An asparagine, a polar side chain on a helical face rich in leucines, sat at the centre of this site on the Desulfuribacillus spore coat protein. The binder was a nanobody, and every structure and binding effect described here was computed rather than measured.

Target sequence: MSNMSPMKQMTLSEKDLMYINDELNTELLMVKRYHEAAQQVTDQELQHAFRQACDMHQRHYQTILSHLQGMSQGQMQ

Starting nanobody: QVQLQESGGGLVQSGGSLRLSCAASRNIFDDGTMGWYRQAPGNQRELVASIVGRSVGLYVDSVKGRFTISRDIAENTVYLQMNSLNPEDTAVYYCKGNIVTSPGVTSYWGKGTQVTVSS

Modelled complex:
């Protein structure tokens, strides 16, 4: 089979796929842990810091998903 | 605790299709990633497809374009549609769920379902 297709640039190794899964699960874990921490503290400054960390990890998670969604749909324009 | 059960394996001729199902004992939609692995005799178990987020399917190169991973959230089930099968796809196929909780990530495996592709 020829490797002349431009679409071949979307090759994922098993290790790439495992790394992607691990990164997503780690971001989701941090979202859940900071959310819980914010609910457990009464200090307003600390509570705010935990909510900000939770939001940051939610953004990282969504950013990763957005890139993956482009790859999954084959939109390699 | 989560239990995963695969079904839909069997014997099929080269060029044929099979649809594997992985039923989860509870809703795990928001709890992490799920994927399909396979293990041919004498080889290590390898990840071939993963579903992340709501509906994003990711595939290794050897199955891309032939396999489609999807989920039915209401039925707590993940599917692997396998088309254009060839003998190199012969393996035991395992479903894996990664369940993210505070404080950590726990993985659950199904028992596996045999897929055999004859030439």
């Amino acid at each position: 089979m020829s490797n002349m297709s431009p679409m071949k640039q979307m090759t994922l190794s098993e290790k790439d796929l495992m790394y992607i899964n691990d990164e997503l699960n780690t971001e989701l874990l941090m979202v859940k842990r900071y959310h819980e921490a914010a609910q457990q503290v009464t200090d307003q400054e600390l509570q705010h810091a935990f909510r900000q960390a939770c939001d940051m990890h939610q953004r990282h998670y969504q950013t990763i998903l957005s890139h993956l969604q482009g790859m999954s749909q084959g939109q390699m324009q | 605790q989560v239990q995963l059960q695969e079904s839909g394996g069997g014997l099929v001729q080269s060029g044929g299709s099979l649809r594997l199902s992985c039923a989860a004992s509870r809703n795990i939609f928001d709890d992490g990633t799920m994927g399909w692995y396979r293990q041919a005799p004498g080889n290590q178990r390898e990840l071939v497809a993963s579903i992340v987020g709501r509906s994003v399917g990711l595939y290794v190169d050897s199955v891309k374009g032939r396999f489609t991973i999807s989920r039915d959230i209401a039925e707590n089930t993940v599917y692997l549609q396998m088309n254009s099968l060839n003998p190199e796809d012969t393996a035991v196929y395992y479903c894996k769920g990664n369940i993210v909780t505070s404080p950590g990530v726990t993985s659950y495996w199904g028992k596996g379902t045999q897929v055999t592709v004859s030439s």

Numbering is sequential along each chain and follows no antibody scheme. That asparagine, target Asn21, began with hydrogen bonds to the binder's Thr33 and Ser50. CDR2 covered target leucines including Leu17, Leu24, Leu65 and Leu68, while CDR3 reached along the helix from Asn25 to Glu36. Each mutant was made from the best design so far, the incumbent, and compared with it.

The first mutant combined S50K and G57L in CDR2, where Ser50 bonded to target Asn21 and the Gly57 backbone to target Ser72. Predicted binding was severely impaired, and no reliable complex emerged. Either larger side chain may have crowded a closely fitting spot.

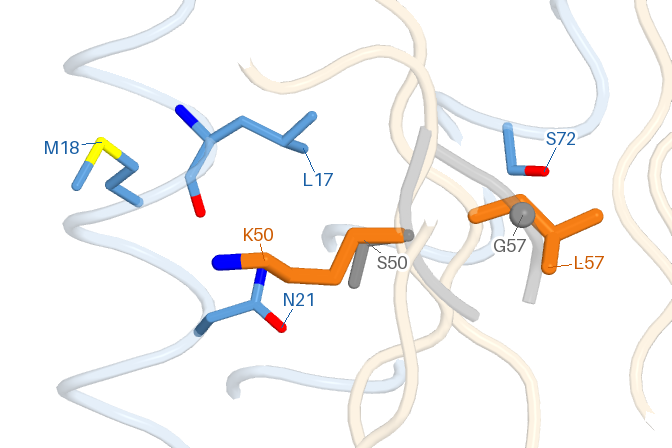
S50K and G57L overlaid on the earlier pose, with old side chains gray, new ones orange and target Leu17, Met18, Asn21 and Ser72 blue. Here and below, any dashes link polar atoms that lie close in one sampled model; the text counts only contacts that most of the models share.

The binder was next changed by D31M in CDR1 and Y59T in CDR2. Asp31 had only grazed target Leu28 and Lys32, and Tyr59 target Leu12 and Leu17. What followed was a large predicted impairment, with no dependable binding mode. Such faint contacts did not explain it.

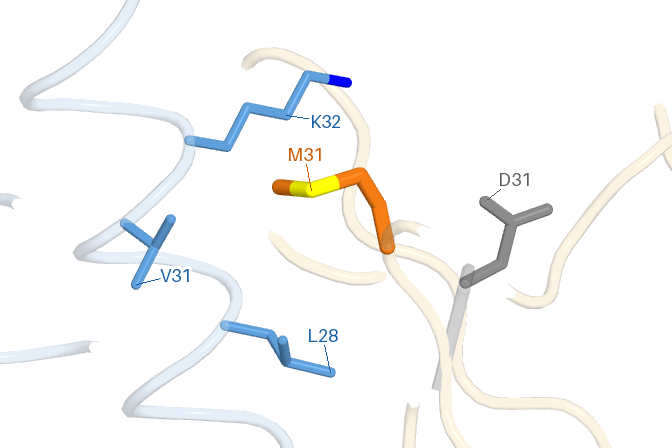
D31M beside target Leu28, Val31 and Lys32.

T33R came with V100S. Thr33 in CDR1 had hydrogen-bonded to target Asn21 and Asn25, and Val100 in CDR3 had rested against target Asn25, Leu28, Leu29 and Lys32. This mutant was expected to bind far worse and could not be placed with confidence. Arginine was probably too long for its site, or serine too small and polar for the leucines.

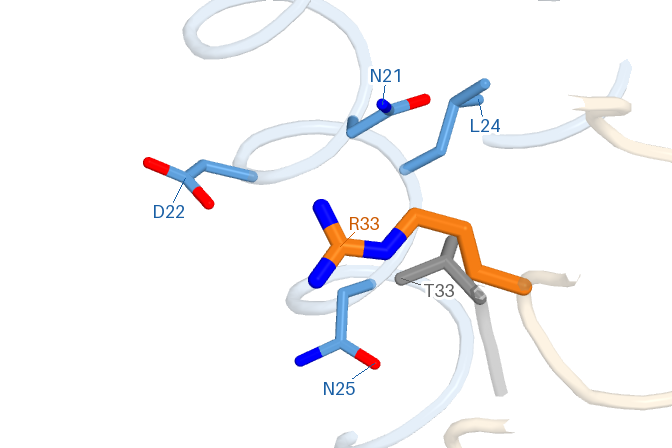
T33R with target Asn21, Asp22, Leu24 and Asn25.

V56Y replaced a CDR2 valine that lay against target Leu68 and Gln69. Its computed affinity trailed the incumbent's by a wide margin. No convincing arrangement was found, suggesting that an aromatic ring did not fit against this helix.

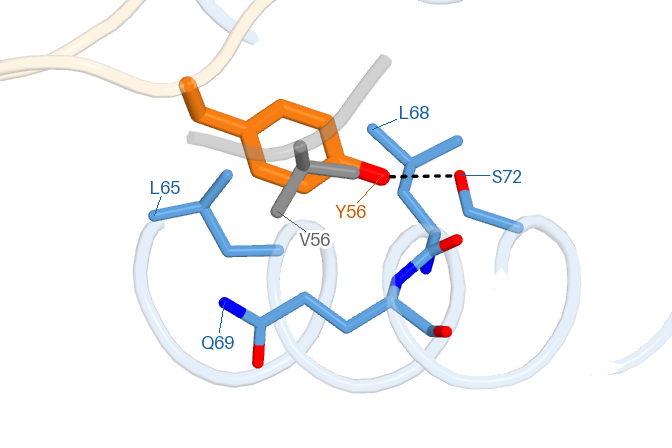
V56Y near target Leu65, Leu68, Gln69 and Ser72.

D31E and V56I changed the aspartate near target Leu28 and Lys32 and that same valine on target Leu68 and Gln69. Predicted binding improved, and both replacements were carried forward. Glu31 only brushed Leu28, while Ile56 kept the valine's partners and added target Leu65. Slightly more aliphatic bulk plausibly filled space that could not take a tyrosine, although neither replacement was tested alone.

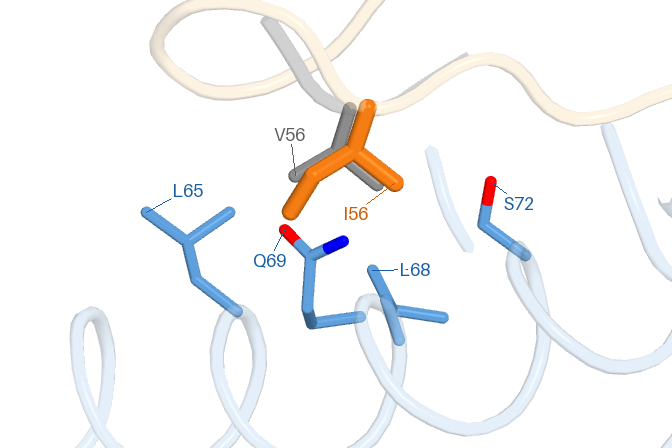
V56I near target Leu65, Leu68, Gln69 and Ser72.

Y59S was paired with S102K. In the new incumbent, the Tyr59 backbone bonded to target Gln75, and Ser102 in CDR3 to target Glu36. Modelled binding was greatly impaired. Lys102 hardly reached Glu36 despite their opposite charges, and the binder shifted, with Ser59 pairing backbone to backbone with target Met10 and Leu12. The shift took Gly57 off target Ser72 and Leu58 off target Ile20, losses that probably outweighed the new bonds.

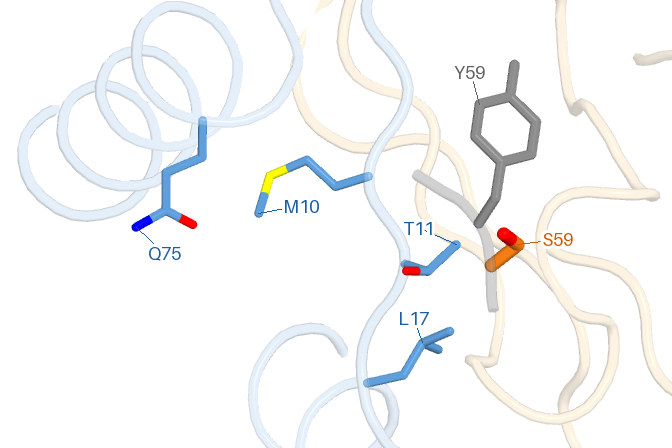
Y59S with target Met10, Thr11, Leu17 and Gln75.

S50T altered the serine that touched target Leu17 and bonded to Asn21. The result was a predicted enhancement, and this mutant became the incumbent. Thr50 kept both contacts. Binder Leu58 traded target Leu17 for Met71, Val60 picked up Leu17, and the Ser102 backbone gained a bond to target Arg33. The added methyl group likely adjusted the packing while leaving a hydroxyl for the asparagine.

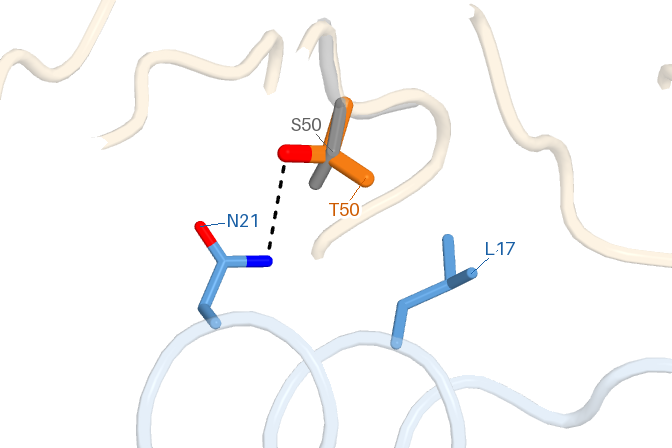
S50T beside target Leu17 and Asn21.

E31T and T101S involved two peripheral residues: Glu31 skimmed target Leu28, and Thr101 in CDR3 skimmed target Leu29 and Lys32. With these in place, the binder was expected to bind much worse. The light contacts persisted, though Thr33 no longer packed against target Asn25 and Ser102 lost its bond to target Arg33. These small changes did not clearly account for so large a drop.

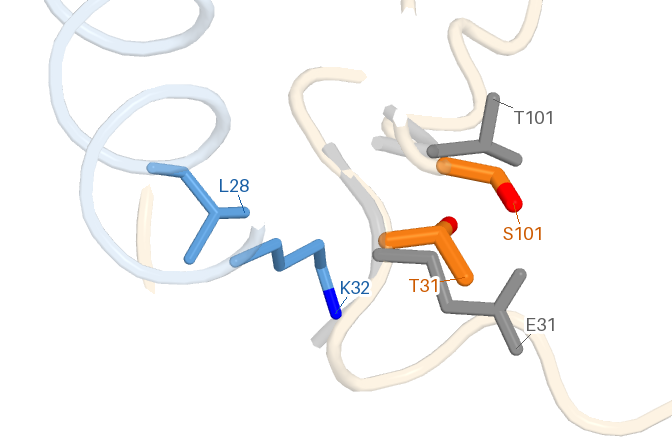
T101S and E31T with target Leu28 and Lys32.

Y59R was combined with G104D. Tyr59 by then leaned on target Gln75 as well as bonding to it, while Gly104 in CDR3 scarcely met target Leu29. Predicted affinity fell far short of the incumbent's. Asp104 stayed marginal, but Arg59 engaged target Met10, Thr11 and Leu12 as the binder moved, and Thr50 lost its bond to target Asn21. Removing the tyrosine may have let CDR2 slide toward that target loop.

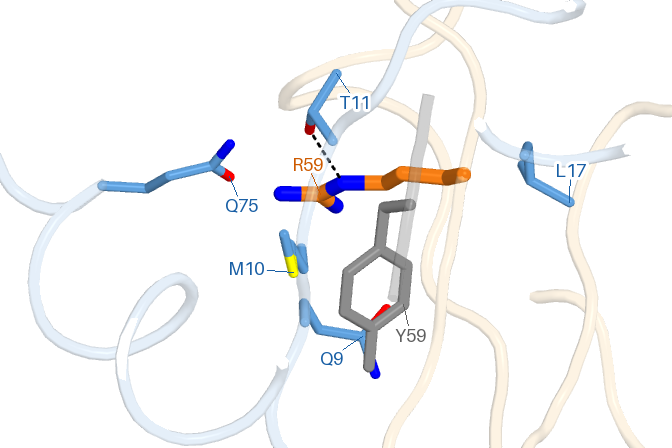
Y59R with target Gln9, Met10, Thr11, Leu17 and Gln75.

Y59I and T101V replaced the tyrosine on target Gln75 and the threonine at the edge of target Leu29 and Lys32. Computed binding deteriorated sharply. Val101 only grazed Lys32, while Ile59 paired with the backbone of target Met10 and Leu12 in another displaced pose, and Leu58 left target Ile20 and Met71. Serine, arginine and isoleucine at 59 had all accompanied a similar shift, which pointed to the missing ring as a common cause.

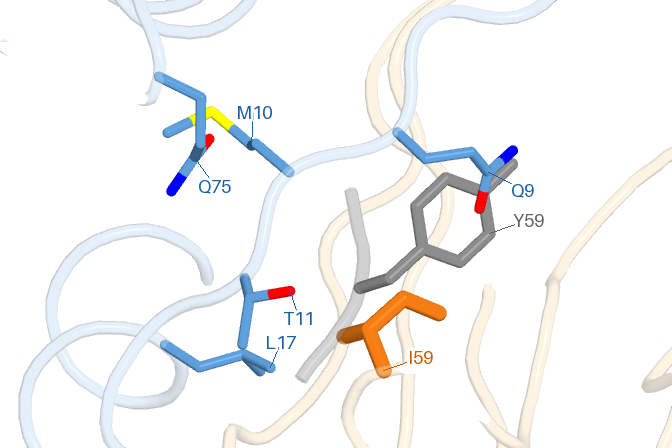
Y59I with target Gln9, Met10, Thr11, Leu17 and Gln75.

V100D and P103Y both fell in CDR3, where Val100 covered the patch around target Leu28 and Leu29, and Pro103 lightly met target Leu29 and Arg33. Predicted binding was heavily impaired, leaving no trustworthy pose. Burying a carboxylate against leucines would be costly, and losing the proline might also have changed the loop's shape.

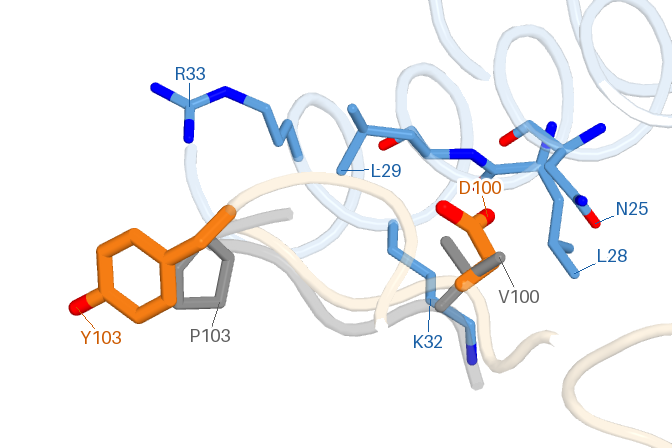
V100D and P103Y overlaid on the earlier pose, with target Asn25, Leu28, Leu29, Lys32 and Arg33.

The binder was then changed by T33K and G104S. Thr33 had nestled among target Asn21, Leu24 and Asn25, bonding to both asparagines, whereas Gly104 just brushed target Leu29. A large predicted impairment followed, and the complex could not be modelled confidently. Like arginine earlier, lysine seemed too long to stand in for threonine.

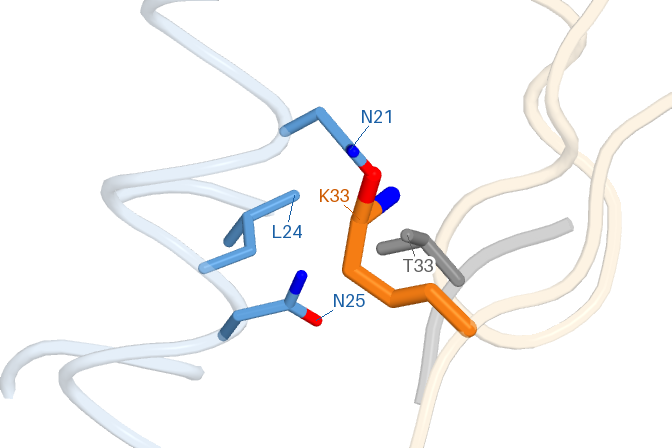
T33K with target Asn21, Leu24 and Asn25.

T33S and N98Q changed that same threonine and a CDR3 asparagine lying at the fringe of target Asn21 and Asn25. The mutant was expected to bind far more weakly. Ser33 and Gln98 each bonded to Asn21, but Ser33 lacked the contacts with target Leu24 and Asn25, and Thr50 lost its hold on Asn21. Threonine's methyl group may have been needed for packing, or the longer glutamine may have disturbed the hydrogen-bond network.

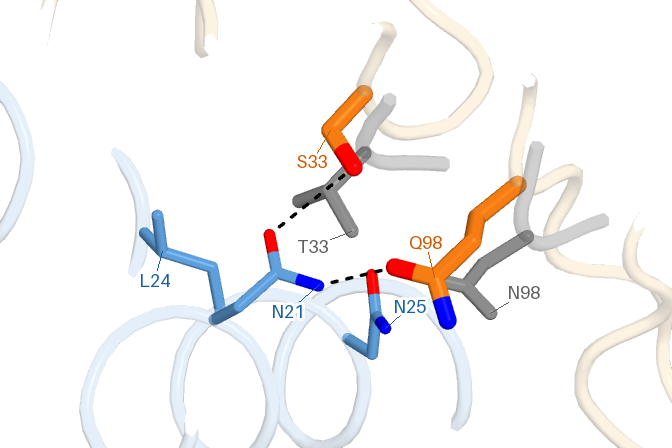
T33S and N98Q with target Asn21, Leu24 and Asn25.

Y59E and S102E replaced the tyrosine against target Gln75 and the serine bonded to target Arg33 and Glu36. Modelled affinity lagged far behind the incumbent's, with no credible docking. The ring at 59 was again absent, and Glu102 may also have been repelled by target Glu36.

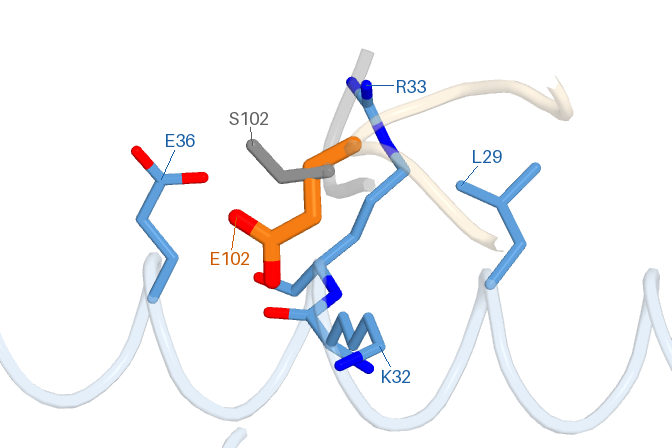
S102E overlaid on the earlier pose, with target Leu29, Lys32, Arg33 and Glu36.

M34Q came with V100Y. Met34 in CDR1 had minimal contact with target Asn21, while Val100 sat among target Asn25, Leu28, Leu29 and Lys32. Predicted binding deteriorated greatly, and the binder's placement became uncertain. Tyrosine may have overfilled the valine's site, and since the methionine typically faces a nanobody's core, glutamine could have unsettled CDR1.

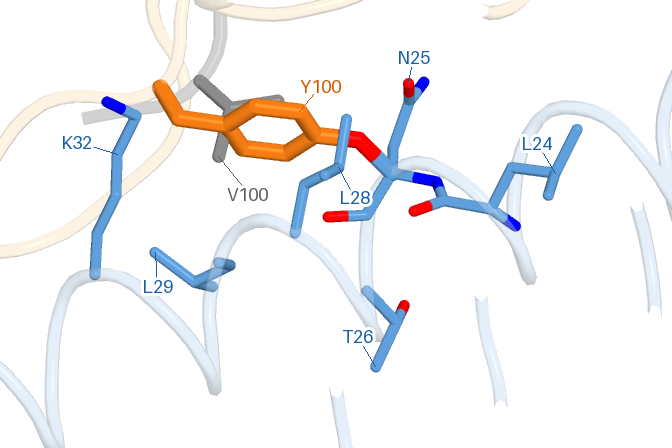
V100Y with target Leu24, Asn25, Thr26, Leu28, Leu29 and Lys32.

S102L and P103R changed neighbours in CDR3. Ser102 had bonded to target Glu36 and, through its backbone, to Arg33, while Pro103 only skimmed target Leu29 and Arg33. Predicted binding was improved, and both replacements were kept. Leu102 gave up the Glu36 hydrogen bond but retained the backbone one and lay across target Lys32, Arg33 and Glu36. Arg103 made little contact. Long charged side chains have aliphatic stems that a leucine can cover, which offered a likely explanation, although a contribution from Arg103 could not be excluded.

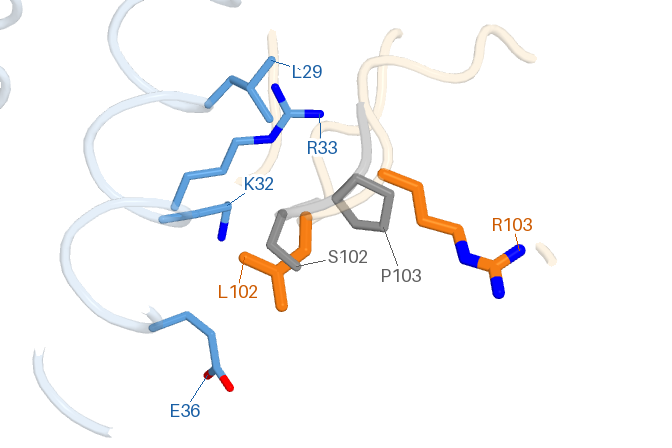
S102L and P103R with target Leu29, Lys32, Arg33 and Glu36.

L58Y was paired with V100Y. Leu58 in CDR2 had been surrounded by target Leu12, Ile20, Leu68, Met71 and Ser72, and Val100 still occupied the patch around target Leu28 and Leu29. The predicted consequence was a severe impairment, without a well-defined complex. Either snug site may have lacked room for a tyrosine.

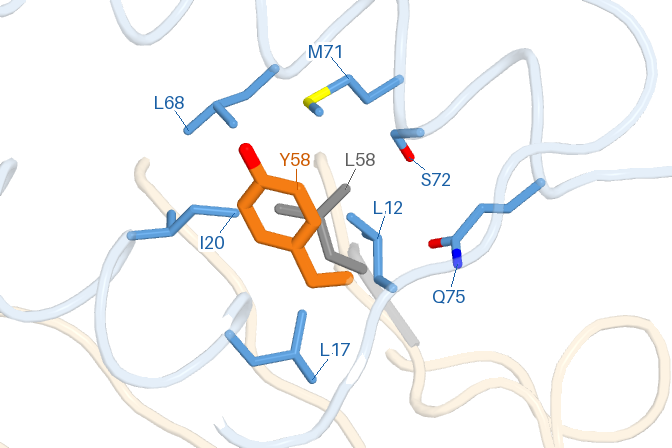
L58Y overlaid on the earlier pose, with target Leu12, Leu17, Ile20, Leu68, Met71, Ser72 and Gln75.

The best design overall carried D31E, S50T, V56I, S102L and P103R. It had a confidently modelled interface and was predicted to bind far better than the starting nanobody.

Final sequence: QVQLQESGGGLVQSGGSLRLSCAASRNIFDEGTMGWYRQAPGNQRELVATIVGRSIGLYVDSVKGRFTISRDIAENTVYLQMNSLNPEDTAVYYCKGNIVTLRGVTSYWGKGTQVTVSS

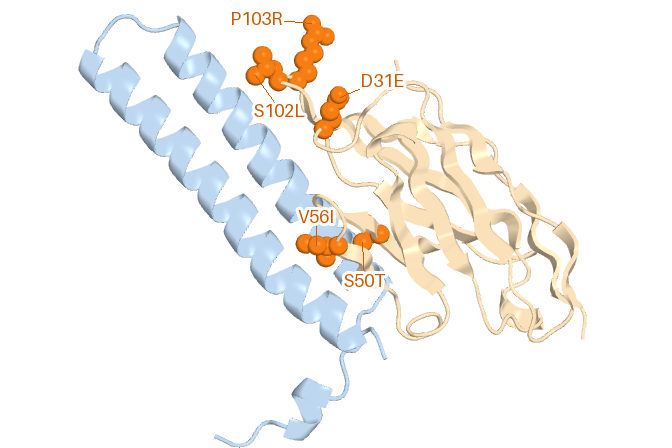
The whole final complex, with the target pale blue, the binder pale orange and side chains that differ from the start as orange spheres.

For this target, the predictions favored a compact polar centre flanked by aliphatic packing. At the centre, threonines at binder positions 33 and 50 supplied hydroxyls for target Asn21, with Thr33 also bonding to Asn25. On one flank, binder Val52, Ile56 and Leu58 covered the target's Ile20, Leu24, Leu65, Leu68 and Met71, while Gly57 and Tyr59 met target Ser72 and Gln75. On the other, Val100 suited target Leu28 and Leu29, and Leu102 lay along target Lys32, Arg33 and Glu36. Framework residues Leu47, Val60, Asp61 and Lys64 added contacts between target Met10 and Met18, but were never varied.

The predictions disfavored tyrosine at binder position 56. They also went against mutants with long cationic side chains at 33 or 50, serine at 33, leucine at 57, tyrosine at 58 or 100, small polar or acidic residues at 100, either charge at 102, or the loss of Tyr59, though all of that evidence came from paired replacements. Even lightly touching positions were not reliably free to change. What the models favored was modest added hydrocarbon at existing contacts, with the hydrogen bonds to the target's asparagines left intact.